Engineer: The target is Toxin Doc from Streptomyces: MSEPLYVDVSWLLDVQGIALGHDDVSVTDYSSLVAAVARHKTRTPTLAESNPDAAWRAAALLHTIVRLEPLPHRNSLFVAFVTTQYLDQSGEGIDPPYGALSDLIRKARETRLKIYDIADTLRSWRI

The starting minibinder is: DDDDDDDDDEDDDDGGIFRGMTRRERRRFRRFKRNLNQARRKTLKLAEEYGMPPEETEEALKNIEPELMRRFFN

Computed backbone of the complex, before any changes:
């Protein structure tokens, strides 16, 4: 039984460096990263789901970063790397169909997808 | 230091002891408070827009300050 992986803002910044390189793209909204980290650490999300799994926590990161846009450019690419790295390091890696993760991120950006819908989709891709 | 220094809103530290904080430490504390308030506001906005349960919202809010404190102590 694996313990939950909790990440911090430093972890997110490391992923940004890996995914986007150390070019001139910088985080312009640090508080949005903090909000994402704070949210993914919760333990009692709803009455229907008392024990968040890695997919739920990845969905919390994905949803918060998509909605709050901490990066002025390439935020969706950053989200994709955060989501896959979090799930890989949690031992719950995914193998989505080609383009499906990008579509999920676009839907999260352009519609009112809830975190639970995102988590269910991520679970459907679990290896 | 690329902050906007034009408004010079620093507290005067003419050599007196003001809690042992330097000018850079005071500026960092003000940014900490701003980030704290902004992260709380953003979390509440998401909670309202997406119907986050009250317990999830409260836990998310409580997790903000420790995360920011880690940032400013490291």
């Amino acid at each position: 039984m694996s313990e939950p992986l909790y990440v911090d803002v430093s972890w997110l910044l490391d992923v940004q460096g890996i995914a986007l390189g150390h070019d001139d793209v910088s985080v312009t909204d640090y508080s949005s990263l903090v909000a994402a980290v704070a949210r993914h650490k919760t333990r009692t999300p709803t009455l229907a789901e008392s024990n968040p799994d890695a997919a739920w926590r990845a969905a919390a990161l994905l949803h918060t970063i998509v909605r709050l846009e901490p990066l002025p450019h390439r935020n969706s690419l950053f989200v994709a790397f955060v989501t896959t790295q979090y799930l890989d390091q949690s031992g719950e890696g995914i193998d989505p169909p080609y383009g499906a993760l990008s579509d999920l991120i676009r839907k999260a950006r352009e519609t009112r997808l809830k975190i639970y819908d995102i988590a269910d989709t991520l679970r459907s891709w679990r290896i | 230091d690329d902050d906007d220094d034009d408004d010079d809103d620093e507290d005067d530290d003419d050599g007196g002891i003001f809690r042992g904080m330097t000018r850079r430490e005071r500026r960092r504390f003000r940014r900490f408070k701003r980030n704290l308030n902004q992260a709380r506001r953003k979390t509440l906005k998401l909670a309202e827009e997406y119907g986050m349960p009250p317990e999830e919202t409260e836990e998310a809010l409580k997790n903000i300050e420790p995360e920011l404190m880690r940032r400013f102590f490291n």

Analyst: All structures and outcomes here are computed predictions, not measurements.

Engineer: The first trial is Arg71Ile, in the binder's second helix. The arginine lies against the target's Tyr30 and hydrogen-bonds to it. What happens?

Analyst: The design is far more likely to bind, by the model, and becomes the parent, the basis for further substitutions. Ile71 rests on the target's Val9 and Tyr30, a patch that probably prefers a nonpolar side chain to a charge.

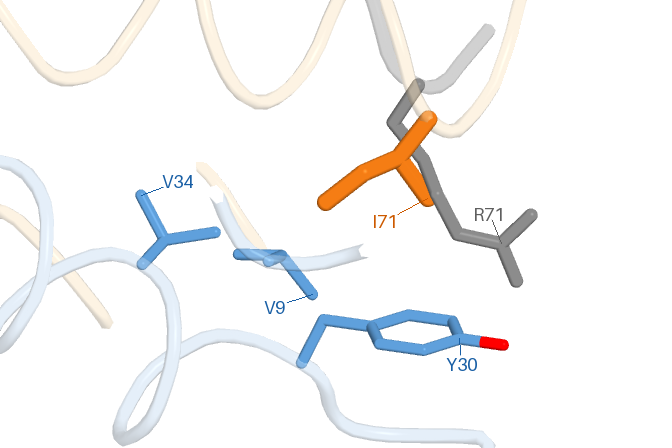
Arg71Ile, with the old side chain gray, the new one orange, and target Val9, Tyr30 and Val34 blue. Only one of the repeated predictions is pictured each time, with dashes for its possible hydrogen bonds; the text goes by what most predictions agree on, which may be fewer bonds.

Engineer: Next are Asp3Thr, Ala39Gln, Glu56Gly and Ala60Arg. Asp3 has no steady partner. On the target, Ala39 touches Ser31, Glu56 salt-bridges Arg39 and meets Thr42 and Trp56, and Ala60 grazes Ala38, Arg39 and Thr42.

Analyst: The calculation strongly disfavors them and cannot place the binder reliably. Crowding or a glycine-loosened helix could be responsible, but no substitution is isolated.

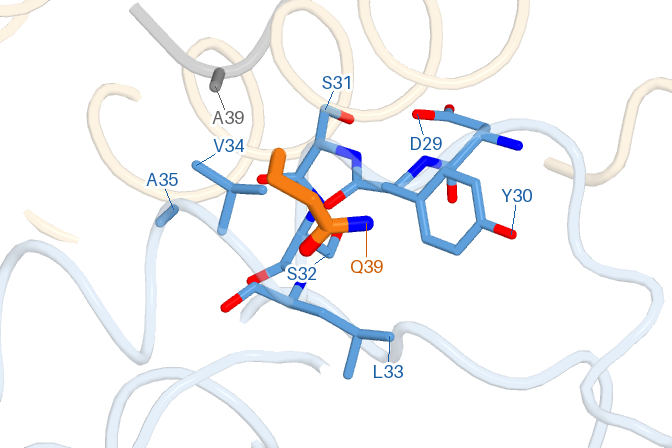
Ala39Gln laid onto the parent's pose, beside target Asp29 through Ala35.

Engineer: What about Asn63Ser? This second-helix asparagine sits on the target's Ala38 and hydrogen-bonds to its backbone.

Analyst: Binding becomes far less likely, by the model. No convincing arrangement emerges, perhaps because serine is too short to keep that bond.

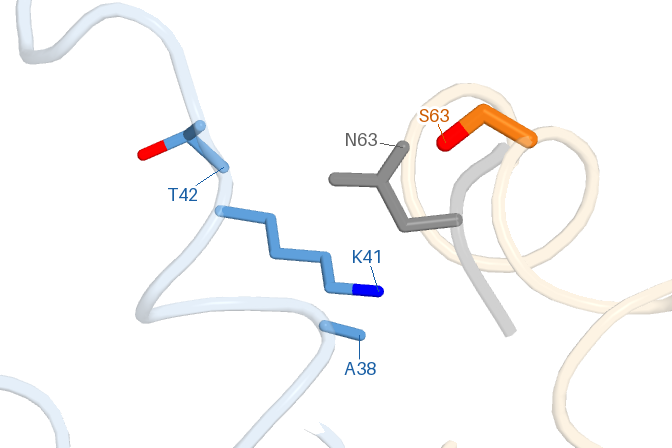
Asn63Ser laid onto the parent's pose, near target Ala38, Lys41 and Thr42.

Engineer: And Glu49Leu, in the first helix, where the glutamate has a backbone hydrogen bond with the target's Arg112?

Analyst: The calculation is indifferent, so the parent stays. Leucine only brushes Arg112, suggesting the bond matters little.

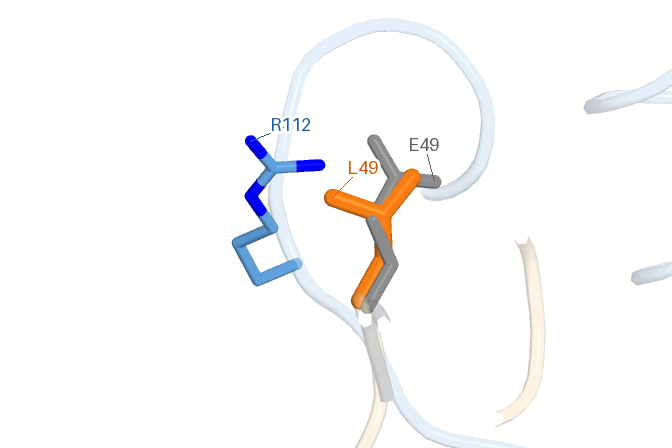
Glu49Leu beside target Arg112.

Engineer: Now Asn35Ile, Thr43Val, Met52Gly and Ala60Lys. On the target, Asn35 hydrogen-bonds to the backbone of Thr28, Tyr30 and Ser31, Thr43 grazes Ala35, Met52 leans on Arg39, and Ala60 skims the surface around Ala38.

Analyst: This set is strongly disfavored by the calculation. Ile35 meets the target's Tyr30 and Ser31, Val43 its Ala35, and Lys60 its Ala38 and Lys41, while Gly52 hardly reaches its Pro45. The binder shifts, and its Glu59 leaves the target's Thr42 and Arg43. Lost hydrogen bonds may contribute.

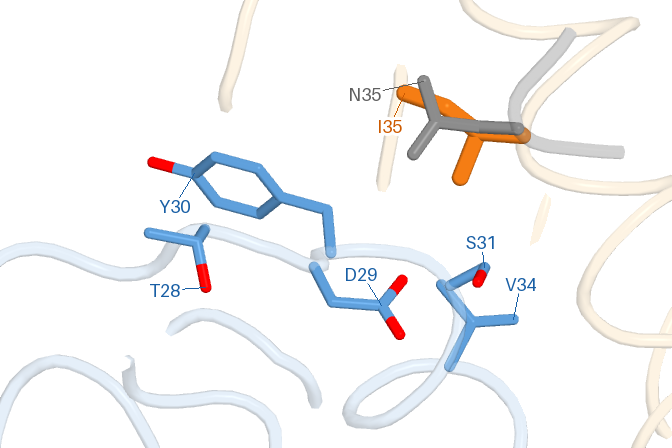
Asn35Ile with target Thr28, Tyr30 and Ser31.

Engineer: How about Asp3Glu, Gln38Arg, Tyr50Phe and Ala60Ile? Gln38 hydrogen-bonds to the target's Ser31. Tyr50 lies against its His63, Arg67 and Arg112, hydrogen-bonding to Arg67. Ala60 makes only glancing contact, and Asp3 nothing steady.

Analyst: The calculation favors this variant, and it becomes the parent. Arg38 salt-bridges the target's Asp29, and Ile60 settles on its Ala38 and Arg39. Phe50 keeps the ring contacts without the hydrogen bond, and Glu3 stays free. The charge pair and fuller packing plausibly help, though the credit cannot be divided.

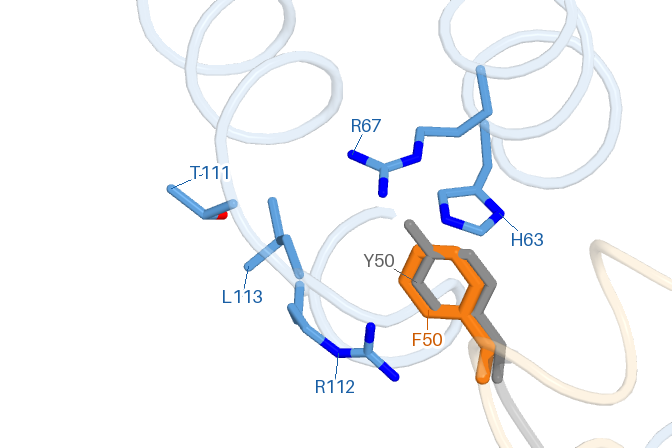
Tyr50Phe among target His63, Arg67 and Arg112.

Engineer: Ile64, in the second helix, rests on the target's Val34. What does Ile64Met do?

Analyst: It leaves the design far less likely to bind, by the model, with no dependable placement. Long, flexible methionine may fit poorly where branched isoleucine sits.

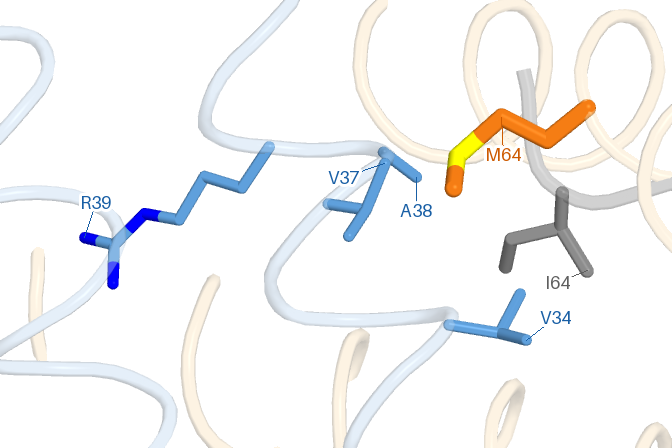
Ile64Met laid onto the parent's pose, near target Val34, Val37 and Ala38.

Engineer: Leu68 touches that same Val34. And Leu68Phe?

Analyst: The calculation heavily disfavors it. The ring reaches the target's Tyr30 and Ser31 as well, but binder Asn35 loses its hydrogen bonds to their backbone, and Met52 leaves the target's Arg39. Extra bulk seems to displace useful contacts.

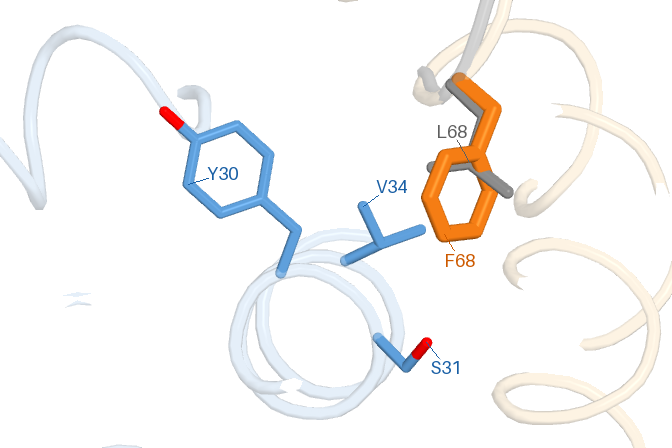
Leu68Phe with target Tyr30, Ser31 and Val34.

Engineer: Next come Asp2Glu, Leu46Glu, Phe50Tyr and Ile60Val. Asp2 is free, Leu46 and Phe50 both touch the target's Arg67, and Ile60 covers its Ala38 and Arg39.

Analyst: By the model, this variant is less likely to bind. Yet Glu46 salt-bridges Arg67, Tyr50 hydrogen-bonds to it, and Val60 adds the target's Thr42. The cause is unclear, although Tyr50 loses the target's Arg112 and binder Glu67 approaches the target's like-charged Asp8.

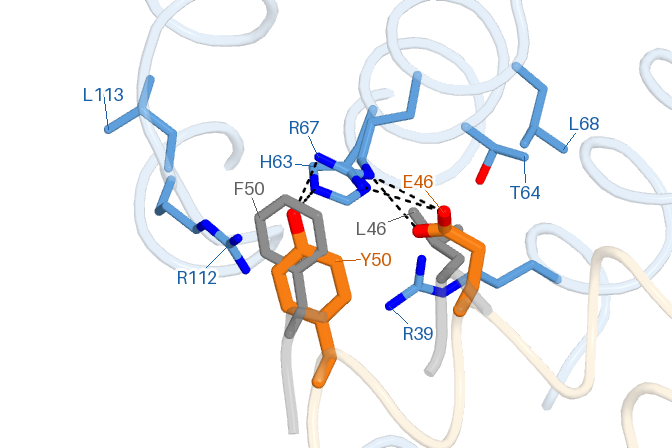
Phe50Tyr and Leu46Glu near target His63, Arg67, Leu68 and Arg112.

Engineer: What of Ile71Glu, where isoleucine sits on the target's Val9 and Tyr30?

Analyst: It is strongly disfavored by the calculation. Glutamate touches the same pair, so the likely cost is partly burying a charge.

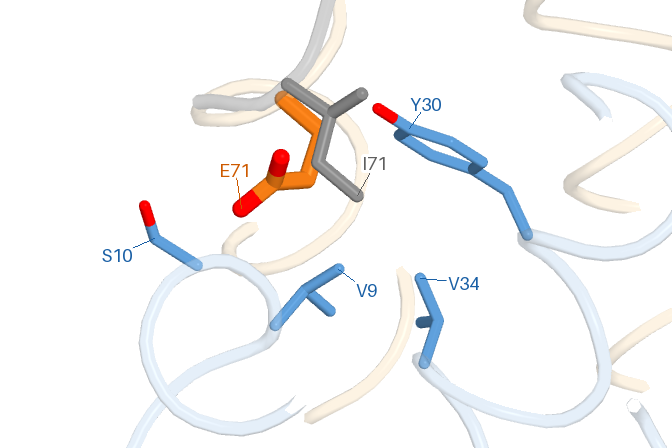
Ile71Glu beside target Val9 and Tyr30.

Engineer: And Ile71Val, against those same two residues?

Analyst: Binding is about as likely, by the model, and Ile71 stays. Valine keeps both contacts, suggesting nonpolar character matters more than exact size.

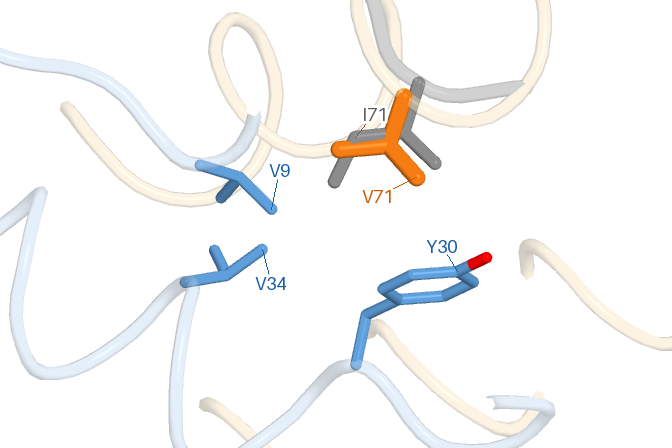
Ile71Val beside target Val9, Tyr30 and Val34.

Engineer: Now Arg38Glu, Phe50Tyr, Ile60Ala and Ile71Glu. On the target, Arg38 pairs with Asp29, Phe50 lies by Arg67, Ile60 covers Ala38 and Arg39, and Ile71 meets Val9 and Tyr30.

Analyst: Together they make binding far less likely, by the model. The salt bridge disappears, Ala60 scarcely makes contact, and Glu71 nears the target's acidic Asp8. New hydrogen bonds from Tyr50 to Arg67 and Glu71 to Tyr30 apparently cannot compensate.

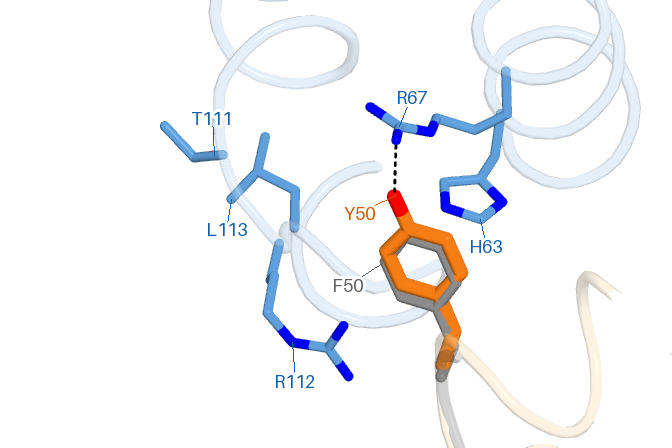
Phe50Tyr among target His63, Arg67 and Arg112.

Engineer: In this parent, Glu49 just skims the target's Arg67 and Arg112. How does Glu49Thr fare?

Analyst: The calculation neither favors nor disfavors it, and the parent stands. Threonine rests against Arg112, but the position seems peripheral.

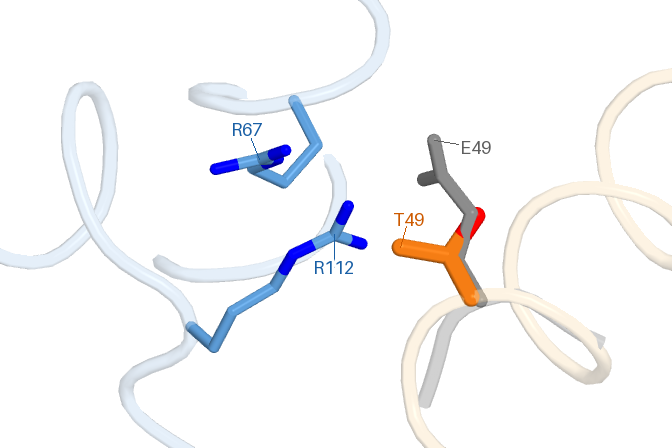
Glu49Thr with target Arg67 and Arg112.

Engineer: Then Glu59Leu? This second-helix glutamate touches the target's loop at Thr42 and Arg43, hydrogen-bonding to Thr44 and the backbone of Arg43 and Thr44.

Analyst: The model finds it about equally likely to bind, so Glu59 remains. Leucine keeps only Thr42. However, Ile60 gains that residue too, and Glu67 hydrogen-bonds to the target's Val9 backbone, possibly offsetting the loss.

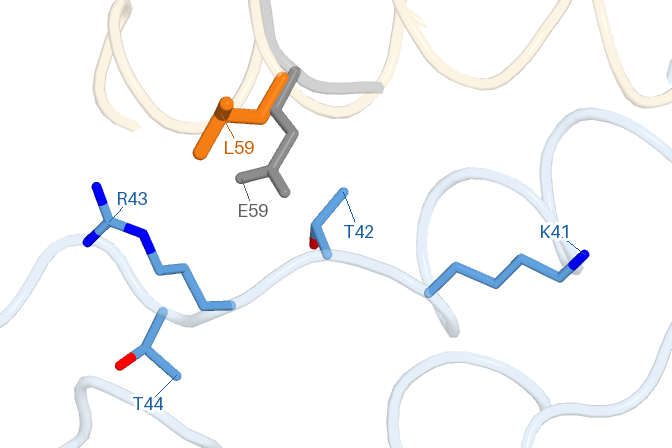
Glu59Leu beside target Lys41 through Thr44.

Engineer: Consider Arg38Ile, Ala39Asp, Glu59Ile and Leu68Pro. The old residues contact the target's Asp29, Ser31, Thr42 loop and Val34, respectively.

Analyst: The calculation strongly disfavors the combination and yields no trustworthy complex. Proline may break the second helix, and Asp39 may repel the target's Asp29, but neither is tested alone.

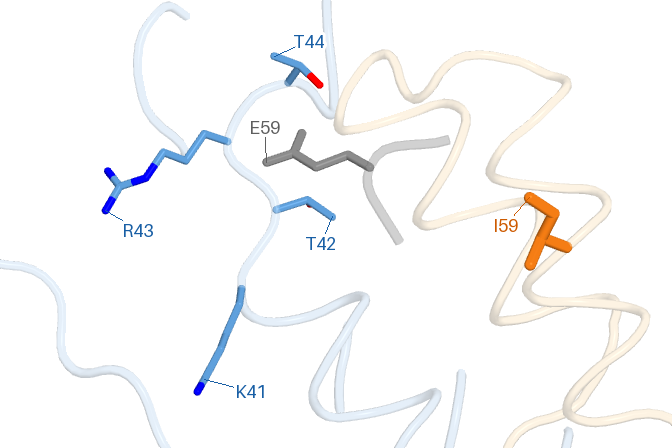
Glu59Ile laid onto the parent's pose, beside target Lys41 through Thr44.

Engineer: What about Arg38Thr, Glu49Trp, Glu56Met and Glu67Tyr? Arg38 pairs with the target's Asp29, while Glu67 pairs with its Lys41 and touches its Val37. Glu49 and Glu56 make only light contacts.

Analyst: This design is far less likely to bind, by the model, and its placement is uncertain. Removing two salt bridges at once is a plausible cause.

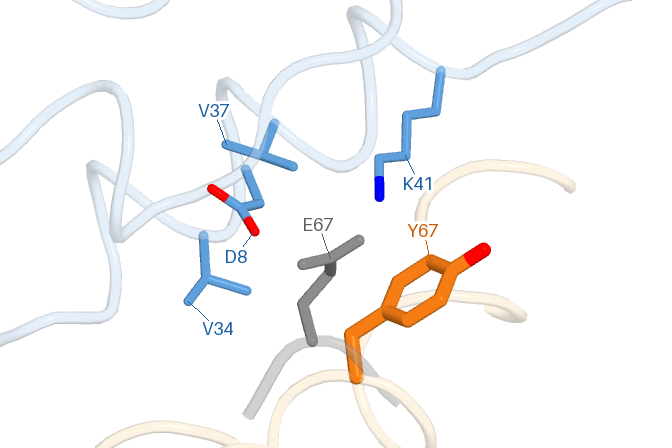
Glu67Tyr laid onto the parent's pose, near target Asp8, Val37 and Lys41.

Engineer: And Glu56Gln? Early in the second helix, Glu56 grazes several target residues, including Arg39, Pro45 and Trp56.

Analyst: The calculation has no real preference, so the parent is kept. Glutamine lies against Trp56, and the charge appears dispensable.

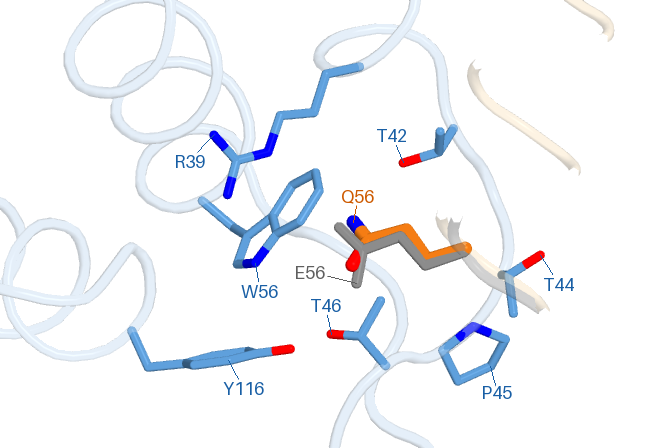
Glu56Gln near target Arg39, Pro45 and Trp56.

Engineer: Which design is best overall?

Analyst: The one carrying Asp3Glu, Gln38Arg, Tyr50Phe, Ala60Ile and Arg71Ile. By the model, it is far more likely to bind than the start, with a confidently predicted interface: DDEDDDDDDEDDDDGGIFRGMTRRERRRFRRFKRNLNRARRKTLKLAEEFGMPPEETEEILKNIEPELMRIFFN

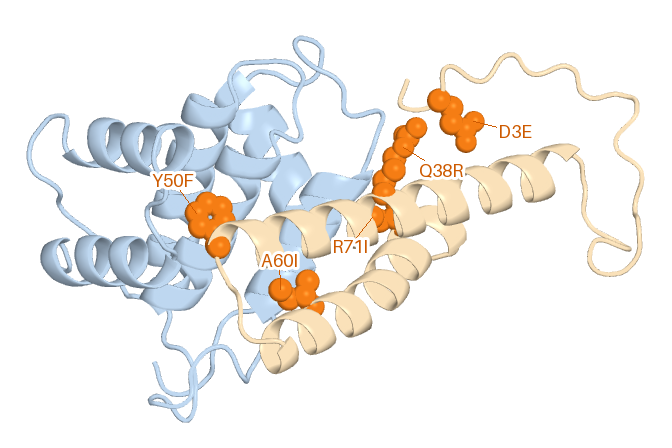
The final complex, with the target pale blue, the binder pale orange, and side chains that differ from the start as orange spheres.

Engineer: What does this target want from a binder?

Analyst: The predictions favor nonpolar side chains of moderate size along the second helix: isoleucine or valine at 71 against the target's Val9 and Tyr30, and Ile64 and Leu68 against its Val34. They also favor Asn63, which reaches the target's Ala38 backbone.

Support for Phe50, Ile60 and the salt bridges from Arg38 and Glu67 to the target's Asp29 and Lys41 comes only from grouped substitutions. Binder Asn35 and Lys42 add predicted hydrogen bonds around the target's Ser31, while binder positions 49, 56 and 59 tolerate the single substitutions tried.

The predictions argue against a charge at 71, a shortening to serine at 63, methionine at 64 and a bulky ring at 68.